Biochemist: What surface of the target does the binder cover?

Structural biologist: It covers exposed strands, neighboring loops and parts of nearby helices on an ImmA/IrrE family metallo-endopeptidase from Actinomyces. All structures and outcomes here are computed predictions, not experimental measurements.

Biochemist: The binder is a nanobody, and both chains are numbered sequentially.

Target: MRPTMDALLDNAAEQGILVHWVTRMPAGLRGAYHLATRMILLREGMPDRLAVPTLMHELEHARRGDDGHQGGAVEAHINRAVACRLVTPESYRRAEVAVGPHPGALAVELDVARWVVAAYQDMLRVR

Starting nanobody: EVQLQASGGGFVQPGGSLRLSCAASGYTGDIYLIGWFRQAPGKEREFVSAIYLFSPPPTYYADSVKGRFTISRDNSKNTVYLQMNSLRAEDTATYYCAPGGFFADPRNPEDYDYWGQGTQVTVSS

Computed backbone of the complex, before any changes:
Amino acid sequence: MRPTMDALLDNAAEQGILVHWVTRMPAGLRGAYHLATRMILLREGMPDRLAVPTLMHELEHARRGDDGHQGGAVEAHINRAVACRLVTPESYRRAEVAVGPHPGALAVELDVARWVVAAYQDMLRVR
Amino acid sequence: EVQLQASGGGFVQPGGSLRLSCAASGYTGDIYLIGWFRQAPGKEREFVSAIYLFSPPPTYYADSVKGRFTISRDNSKNTVYLQMNSLRAEDTATYYCAPGGFFADPRNPEDYDYWGQGTQVTVSS
């Protein structure tokens, strides 16, 4: 069962993490985590299929205590973890049977952001 | 109250390297951006580099330093570093670091909150 925005926002609140919506983000980011204030910043105007995985990504930075000095593999690891929560093996299999393996078609079929499908496929290649 | 201390300056020959440090002490919760600027005598303070304190951290560089300077952050110390390689005589200046807010323009010195003491970098044969 996919988390809703409300459930994710409740989870943030339970951990003492502030979520702040902004009209624009530096560097074109969709979201960011600021360790010193324990704040997640999210760009306004994202549909839930993009906002949900973005918030999940930033909550993982918050859980890890990331301050921006972590290595490059961390982003890929977090993206795979988000993808595994949004896409199940069963739902992926059914979608692939229906529309083939291309990430764009799968994203539409699964109703997730394209990067979520890409991360799920990346996870399948990492044994 | 936050205090920023720039350090690590010195004398170096052209082609040499230095690493500057910008260490924060006190409350840092309002700092979202650290910028490096430099000022030679008789000139305006000019942008060098900046880093947002996010995960992951966006970074910015003046065109004149791209490829030679690298800005980075120490996750345990609220310290930002400026690694300066391939130094040139034109890099001679007093270097300052300053804190900025979330909406600051990283390249605009007027958007930074306050300025501490600088550290002198002198590149000369």
């Amino acid at each position: 069962m996919r988390p809703t925005m409300d459930a994710l926002l409740d989870n943030a609140a339970e951990q003492g993490i502030l979520v702040h919506w902004v009209t624009r983000m530096p560097a074109g980011l969709r979201g960011a985590y600021h360790l010193a204030t324990r704040m997640i910043l999210l760009r306004e105007g994202m549909p839930d299929r993009l906002a949900v995985p973005t918030l999940m990504h930033e909550l993982e930075h918050a859980r890890r205590g990331d301050d921006g000095h972590q290595g490059g593999a961390v982003e890929a690891h977090i993206n795979r973890a988000v993808a595994c929560r949004l896409v199940t093996p069963e739902s992926y299999r059914r979608a692939e049977v229906a529309v083939g393996p291309h990430p764009g078609a799968l994203a539409v079929e699964l109703d997730v952001a394209r990067w979520v499908v890409a991360a799920y496929q990346d996870m399948l290649r990492v044994r | 109250e936050v205090q920023l201390q720039a350090s690590g300056g010195g004398f170096v020959q052209p082609g040499g390297s230095l690493r500057l440090s910008c260490a924060a002490s006190g409350y840092t919760g309002d700092i979202y951006l650290i910028g490096w600027f430099r000022q030679a005598p008789g000139k305006e303070r000019e942008f060098v580099s900046a880093i947002y304190l996010f995960s992951p951290p966006p970074t910015y560089y003046a065109d004149s330093v791209k490829g030679r300077f690298t800005i980075s952050r120490d996750n345990s110390k609220n310290t930002v570093y400026l690694q300066m390689n391939s130094l040139r005589a034109e890099d001679t200046a007093t270097y300052y670091c300053a804190p900025g807010g979330f909406f600051a323009d990283p390249r605009n010195p007027e958007d930074y909150d306050y300025w501490g003491q600088g550290t002198q970098v002198t590149v000369s044969s």

Where do they meet?

Structural biologist: CDR1 and CDR3 lie by the target's H34, P26 and L41. In CDR2, S55 pairs its backbone with the target's Y33, while framework residues R73 and N75 reach the target's D67.

Biochemist: Trial 1 makes the replacement P56R in the binder's CDR2. How does it fare?

Structural biologist: It is favored by the calculation and becomes the running best. Arginine rests against the target's E75, as proline did, and a positive charge plausibly suits that acidic neighbor, though no salt bridge appears in this model. Nearby, the binder's F54 gains contact with the target's L29.

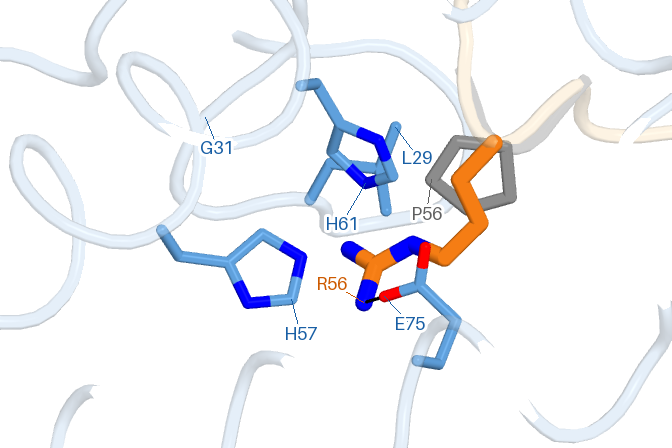
P56R is shown with the old side chain gray, the new one orange, and target residues including H61 and E75 blue. These views use one predicted model apiece and draw its polar contacts as dashes; the text goes by what most predictions agree on, which may be fewer bonds.

Biochemist: Trial 2 combines I31L, P58H and F102W, one in each CDR.

Structural biologist: The set is predicted to be very harmful, leaving no reliable binding mode. I31 made a backbone hydrogen bond to the target's H34, P58 covered its A27 and L29, and F102 lay on its hydrophobic patch of V22, M25, P26 and L41. No single replacement can be blamed.

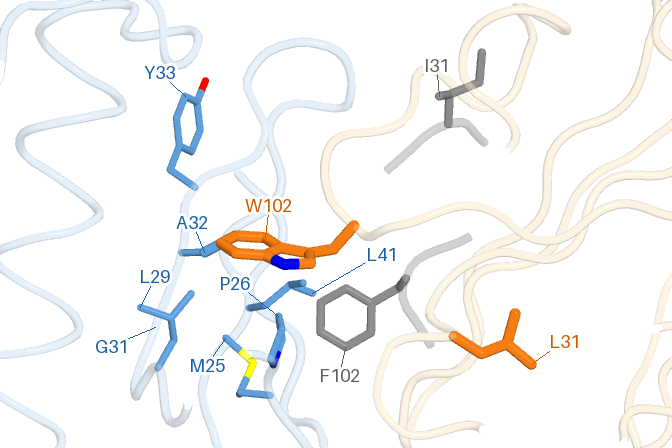
F102W and I31L are shown near the target's M25, P26, Y33 and L41.

Biochemist: What about T28R, I31H and Y32L, all in CDR1, in trial 3?

Structural biologist: They underperform badly in silico, and the nanobody cannot be placed with confidence. T28 only grazed the target's A36, whereas I31 and Y32 both engaged its H34. Disturbing those two could matter, but the effects are inseparable.

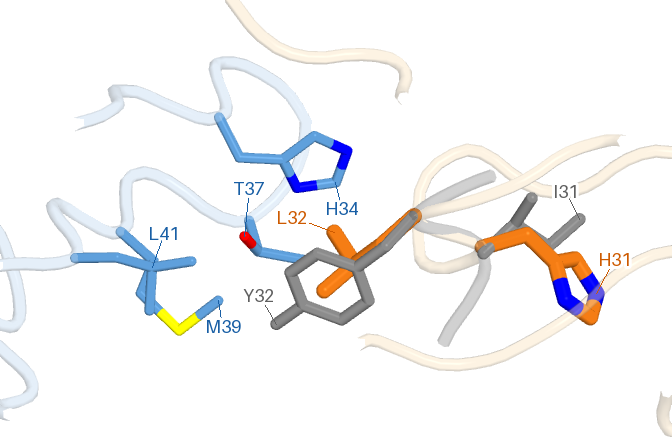
Y32L and I31H are shown with the target's H34, T37, M39 and L41.

Biochemist: Trial 4 changes CDR2 with F54L, S55I and P58M.

Structural biologist: This is far inferior by the score, with no dependable complex. These positions covered much of the site, including the target's A27, L29, Y33, H34 and H61, so altering them together may unsettle the loop.

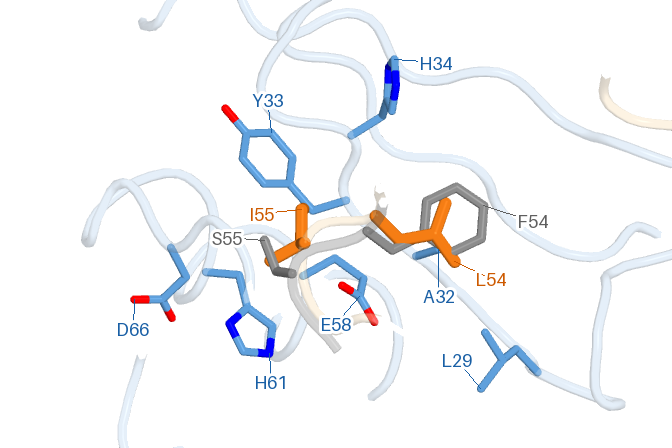
S55I and F54L are overlaid on the earlier pose, beside the target's A32, Y33, H34 and H61.

Biochemist: And L53W alone, in trial 5?

Structural biologist: It is predicted to be severely damaging, and the placement becomes uncertain. This CDR2 leucine only brushed the target's Y33 and H34, so lost contacts explain little. Tryptophan may be too bulky for the loop.

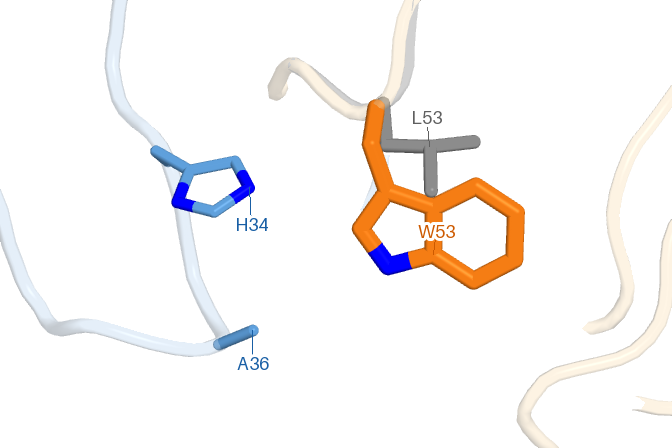
L53W is shown near the target's H34 and A36.

Biochemist: Trial 6 is S55V by itself.

Structural biologist: It is strongly disfavored by the calculation, and no trustworthy pose emerges. Serine paired with the target's Y33 backbone, touched H61 and D66, and bonded to Q70 through its own backbone. Valine could in principle make those backbone bonds, so the cause is unclear.

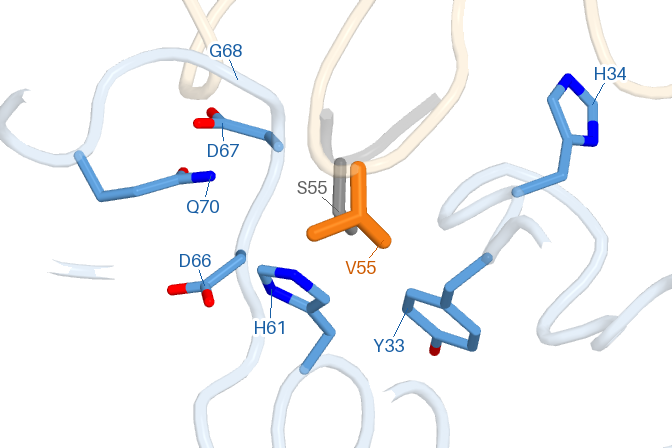
S55V is overlaid on the earlier pose, among the target's Y33, H61, D66 and Q70.

Biochemist: Trial 7 pairs S55V with F103Q in CDR3.

Structural biologist: The pair is inferior by the score. Valine keeps the Y33 pairing but lacks the bond to the target's Q70. Glutamine finds no lasting partner where F103's backbone bonded to the target's R24, and the neighboring F102 slips off M25 and P26. A looser CDR3 may be the cost.

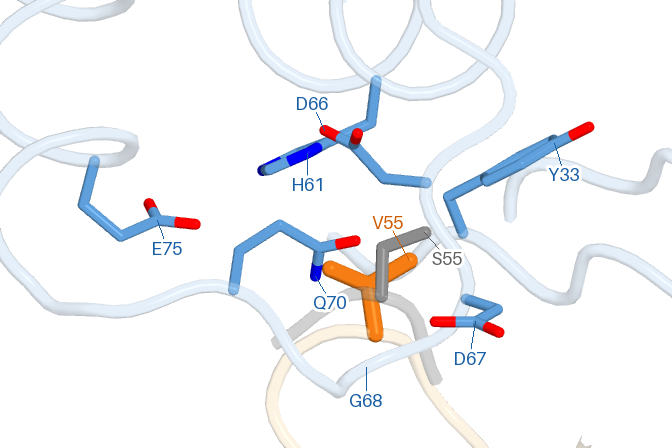
S55V is shown with the target's Y33, H61, D66 and Q70.

Biochemist: What does L53M do in trial 8?

Structural biologist: It underperforms in silico, so the running best still carries only P56R. Leucine's faint touch on the target's Y33 and H34 gives way to no stable contact, which hardly explains the drop.

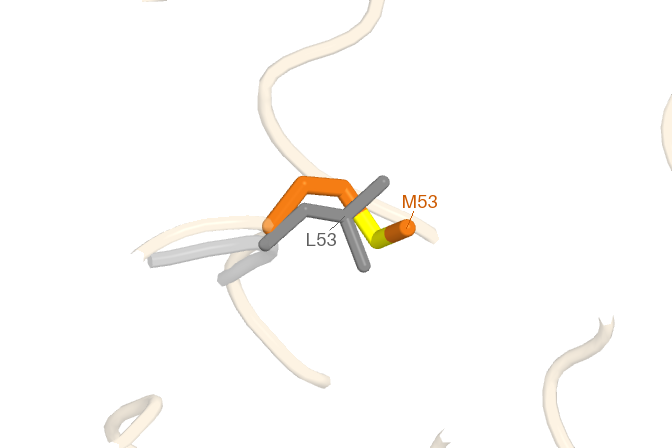
L53M is shown with the old binder laid onto the new pose and no target residue close enough to draw.

Biochemist: Trial 9 brings together S55V, F102L and F103Q.

Structural biologist: The trio is predicted to be advantageous, and all three join the running best. Valine keeps the Y33 pairing and adds the target's L35. L102 covers P26 and L41, while Q103 hydrogen-bonds to R24's backbone and side chain. Only F102L separates this from trial 7, so it makes the difference in this setting, perhaps because a smaller neighbor lets glutamine settle.

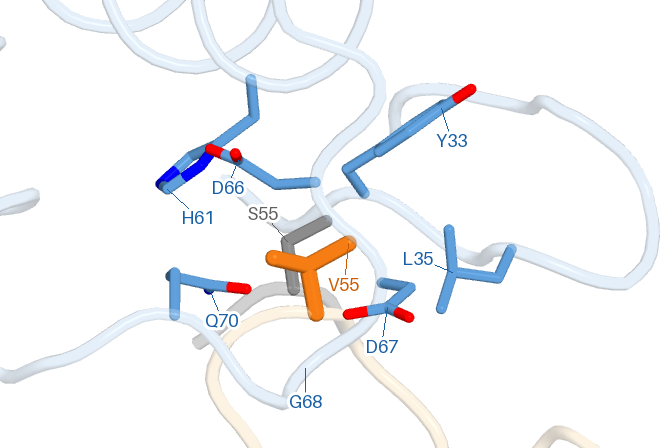
S55V is shown among the target's Y33, L35, H61 and D66.

Biochemist: Trial 10 is F54Q, in CDR2.

Structural biologist: The replacement is predicted to be highly harmful, with no credible docking. Phenylalanine lay across the target's P26, L29, A32, H34 and L41. That largely nonpolar surface probably offers a polar amide little in return for shedding water.

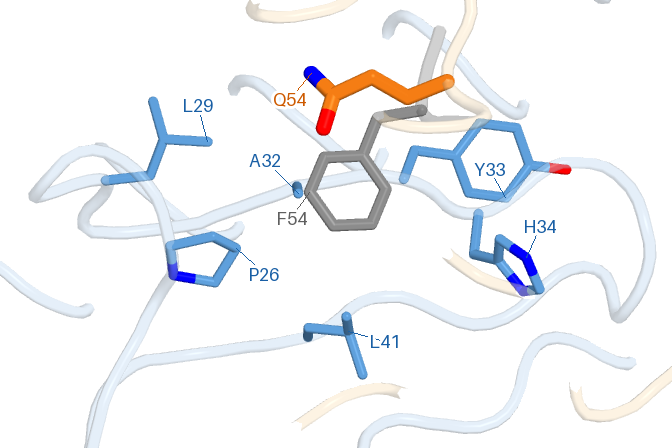
F54Q is overlaid on the earlier pose, facing the target's P26, L29, A32, H34 and L41.

Biochemist: How about Y52F with L53G in trial 11?

Structural biologist: They are heavily disfavored by the calculation, and the nanobody shifts. F52 still touches the target's P26, as tyrosine did, and G53 gains a backbone bond to its L35. Glycine's flexibility or the missing hydroxyl might outweigh that bond.

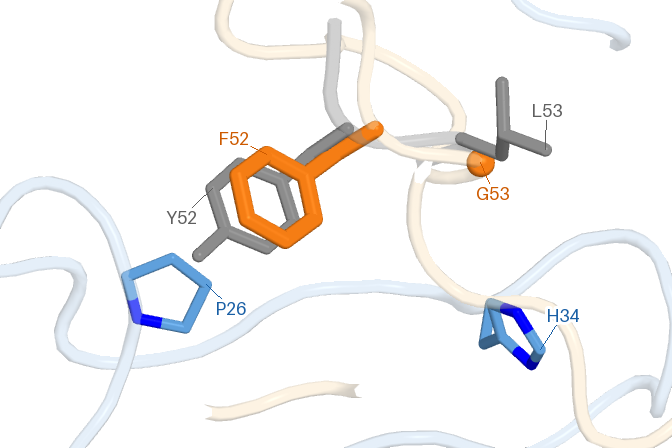
L53G and Y52F are shown with the target's P26 and H34.

Biochemist: Trial 12 tests Y32H and L102E.

Structural biologist: The result is much inferior by the score, with no convincing complex. Both old side chains leaned on the target's L41, with Y32 also on H34 and L102 on P26. Burying a charge there is probably costly, though histidine may contribute too.

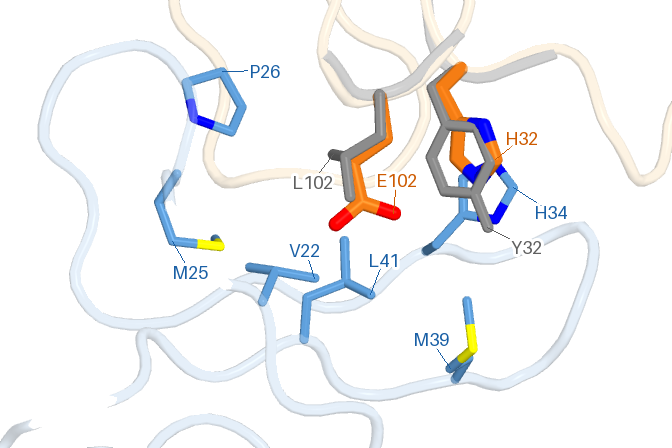
L102E and Y32H are overlaid on the earlier pose, near the target's P26, H34 and L41.

Biochemist: And F54L alone, in trial 13?

Structural biologist: It is predicted to be tolerated, with essentially no change, and the running best stands. Leucine keeps the target's A32 and H34 but gives up P26, L29 and L41. Set beside glutamine, this suggests that being nonpolar matters more than being aromatic.

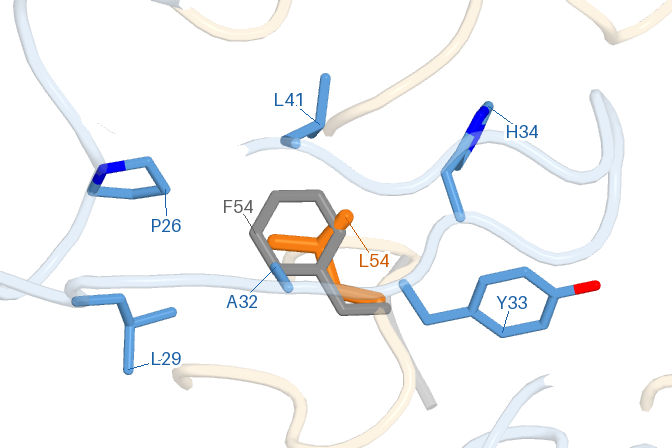
F54L is shown with the target's P26, L29, A32, H34 and L41.

Biochemist: Trial 14 makes R56S.

Structural biologist: That is predicted to be harmless, about level with the running best, and is not kept. Arginine by now forms a salt bridge with the target's E75, and serine substitutes a hydrogen bond. A donor may therefore suffice without a charge.

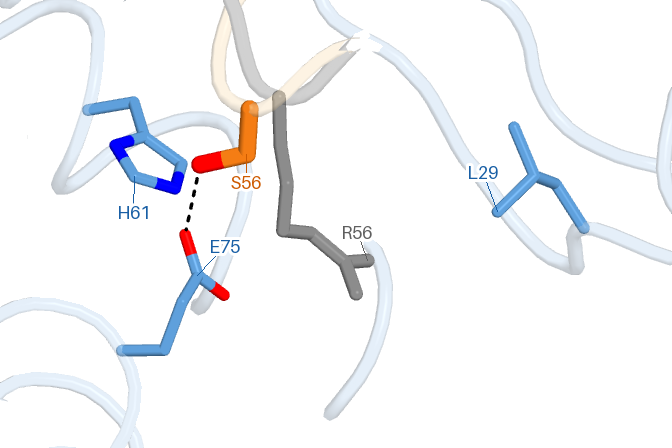
R56S is shown near the target's L29, H61 and E75.

Biochemist: Trial 15 combines Y52F, R56S and L102F.

Structural biologist: This variant underperforms in silico, and its pose moves. F52 leaves the target's P26 for H34 and M39, and S56 loses E75, although F102 touches more than leucine did. Both trials containing Y52F shift the nanobody, which casts suspicion on it without isolating it.

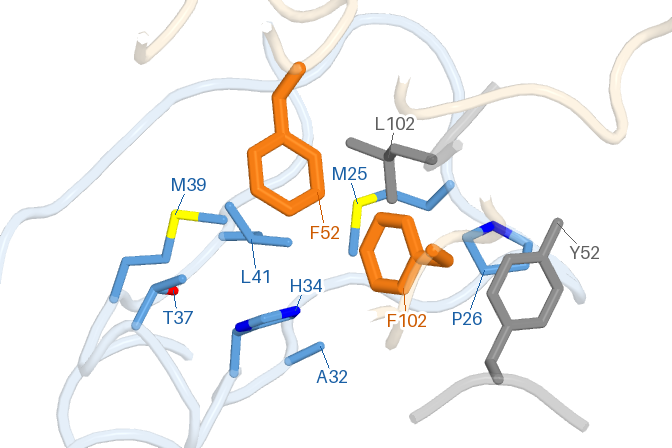
L102F and Y52F are shown with the target's M25, P26, H34, M39 and L41.

Biochemist: What happens with L53M and F54L in trial 16?

Structural biologist: Together they outperform the running best in silico and are carried forward. M53 only skims the target's H34 and D67, and L54 sits on A32 and H34. However, V55 now reaches the target's D67 and Q70, and R56 pairs with its G68 backbone. F54L alone was neutral and L53M was unfavorable earlier, so methionine seems to help only in context, possibly by reseating CDR2.

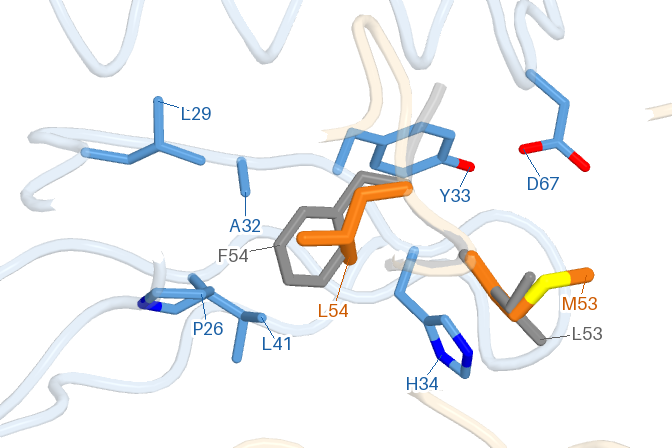
F54L and L53M are shown with the target's A32, Y33, H34 and D67.

Biochemist: Trial 17 has G29H in CDR1, with V55L and P57S in CDR2.

Structural biologist: These are disfavored by the calculation. H29 settles on the target's T37, which glycine scarcely reached, and L55 keeps the Y33 pairing but trades Q70 for L35. S57 loses proline's contact with the target's G68, while the R56 bond to G68 and the R73 salt bridge to D67 disappear. Weaker contact with that loop probably explains the decline.

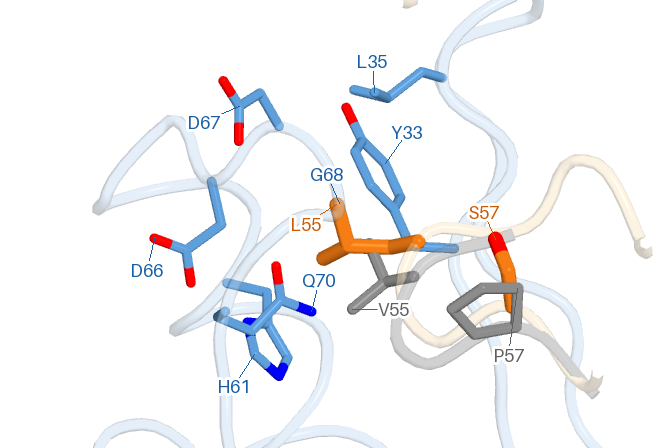
V55L and P57S are shown with the target's Y33, D67, G68 and Q70.

Biochemist: Which design comes out best overall?

Structural biologist: The one from trial 16, carrying L53M, F54L, S55V, P56R, F102L and F103Q. It is far superior to the start by the score, with a confidently predicted interface.

Final nanobody: EVQLQASGGGFVQPGGSLRLSCAASGYTGDIYLIGWFRQAPGKEREFVSAIYMLVRPPTYYADSVKGRFTISRDNSKNTVYLQMNSLRAEDTATYYCAPGGLQADPRNPEDYDYWGQGTQVTVSS

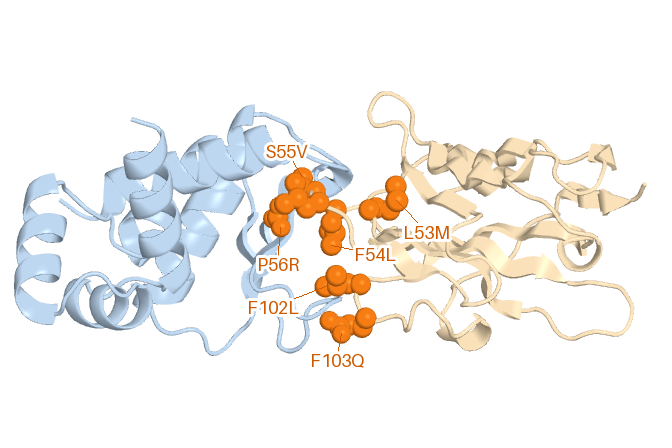
The final complex is shown with the target pale blue, the binder pale orange, and side chains that differ from the start as orange spheres.

Biochemist: So what does this target want from a binder?

Structural biologist: The predictions favor a CDR2 whose position 55 pairs with the target's Y33 backbone, with valine suitable only alongside the CDR3 replacements. They favor a nonpolar residue at binder position 54, over A32 and H34, and a hydrogen-bond donor at 56, where the final arginine bridges the target's E58 and E75. In CDR3, leucine at 102 covers the target's P26 and L41, and glutamine at 103 reaches R24.

The favored designs also keep the binder's I31 and Y32 against H34, Y52 against P26, both prolines at 57 and 58, and R73 and N75 by D67, though none of these is tested alone. The calculations argue against tryptophan at 53, glutamine at 54 and, less certainly, an acid at 102 or removing Y52's hydroxyl. Positions 53 and 55 are best judged in combination, since the same replacement fares differently as the rest of the binder changes.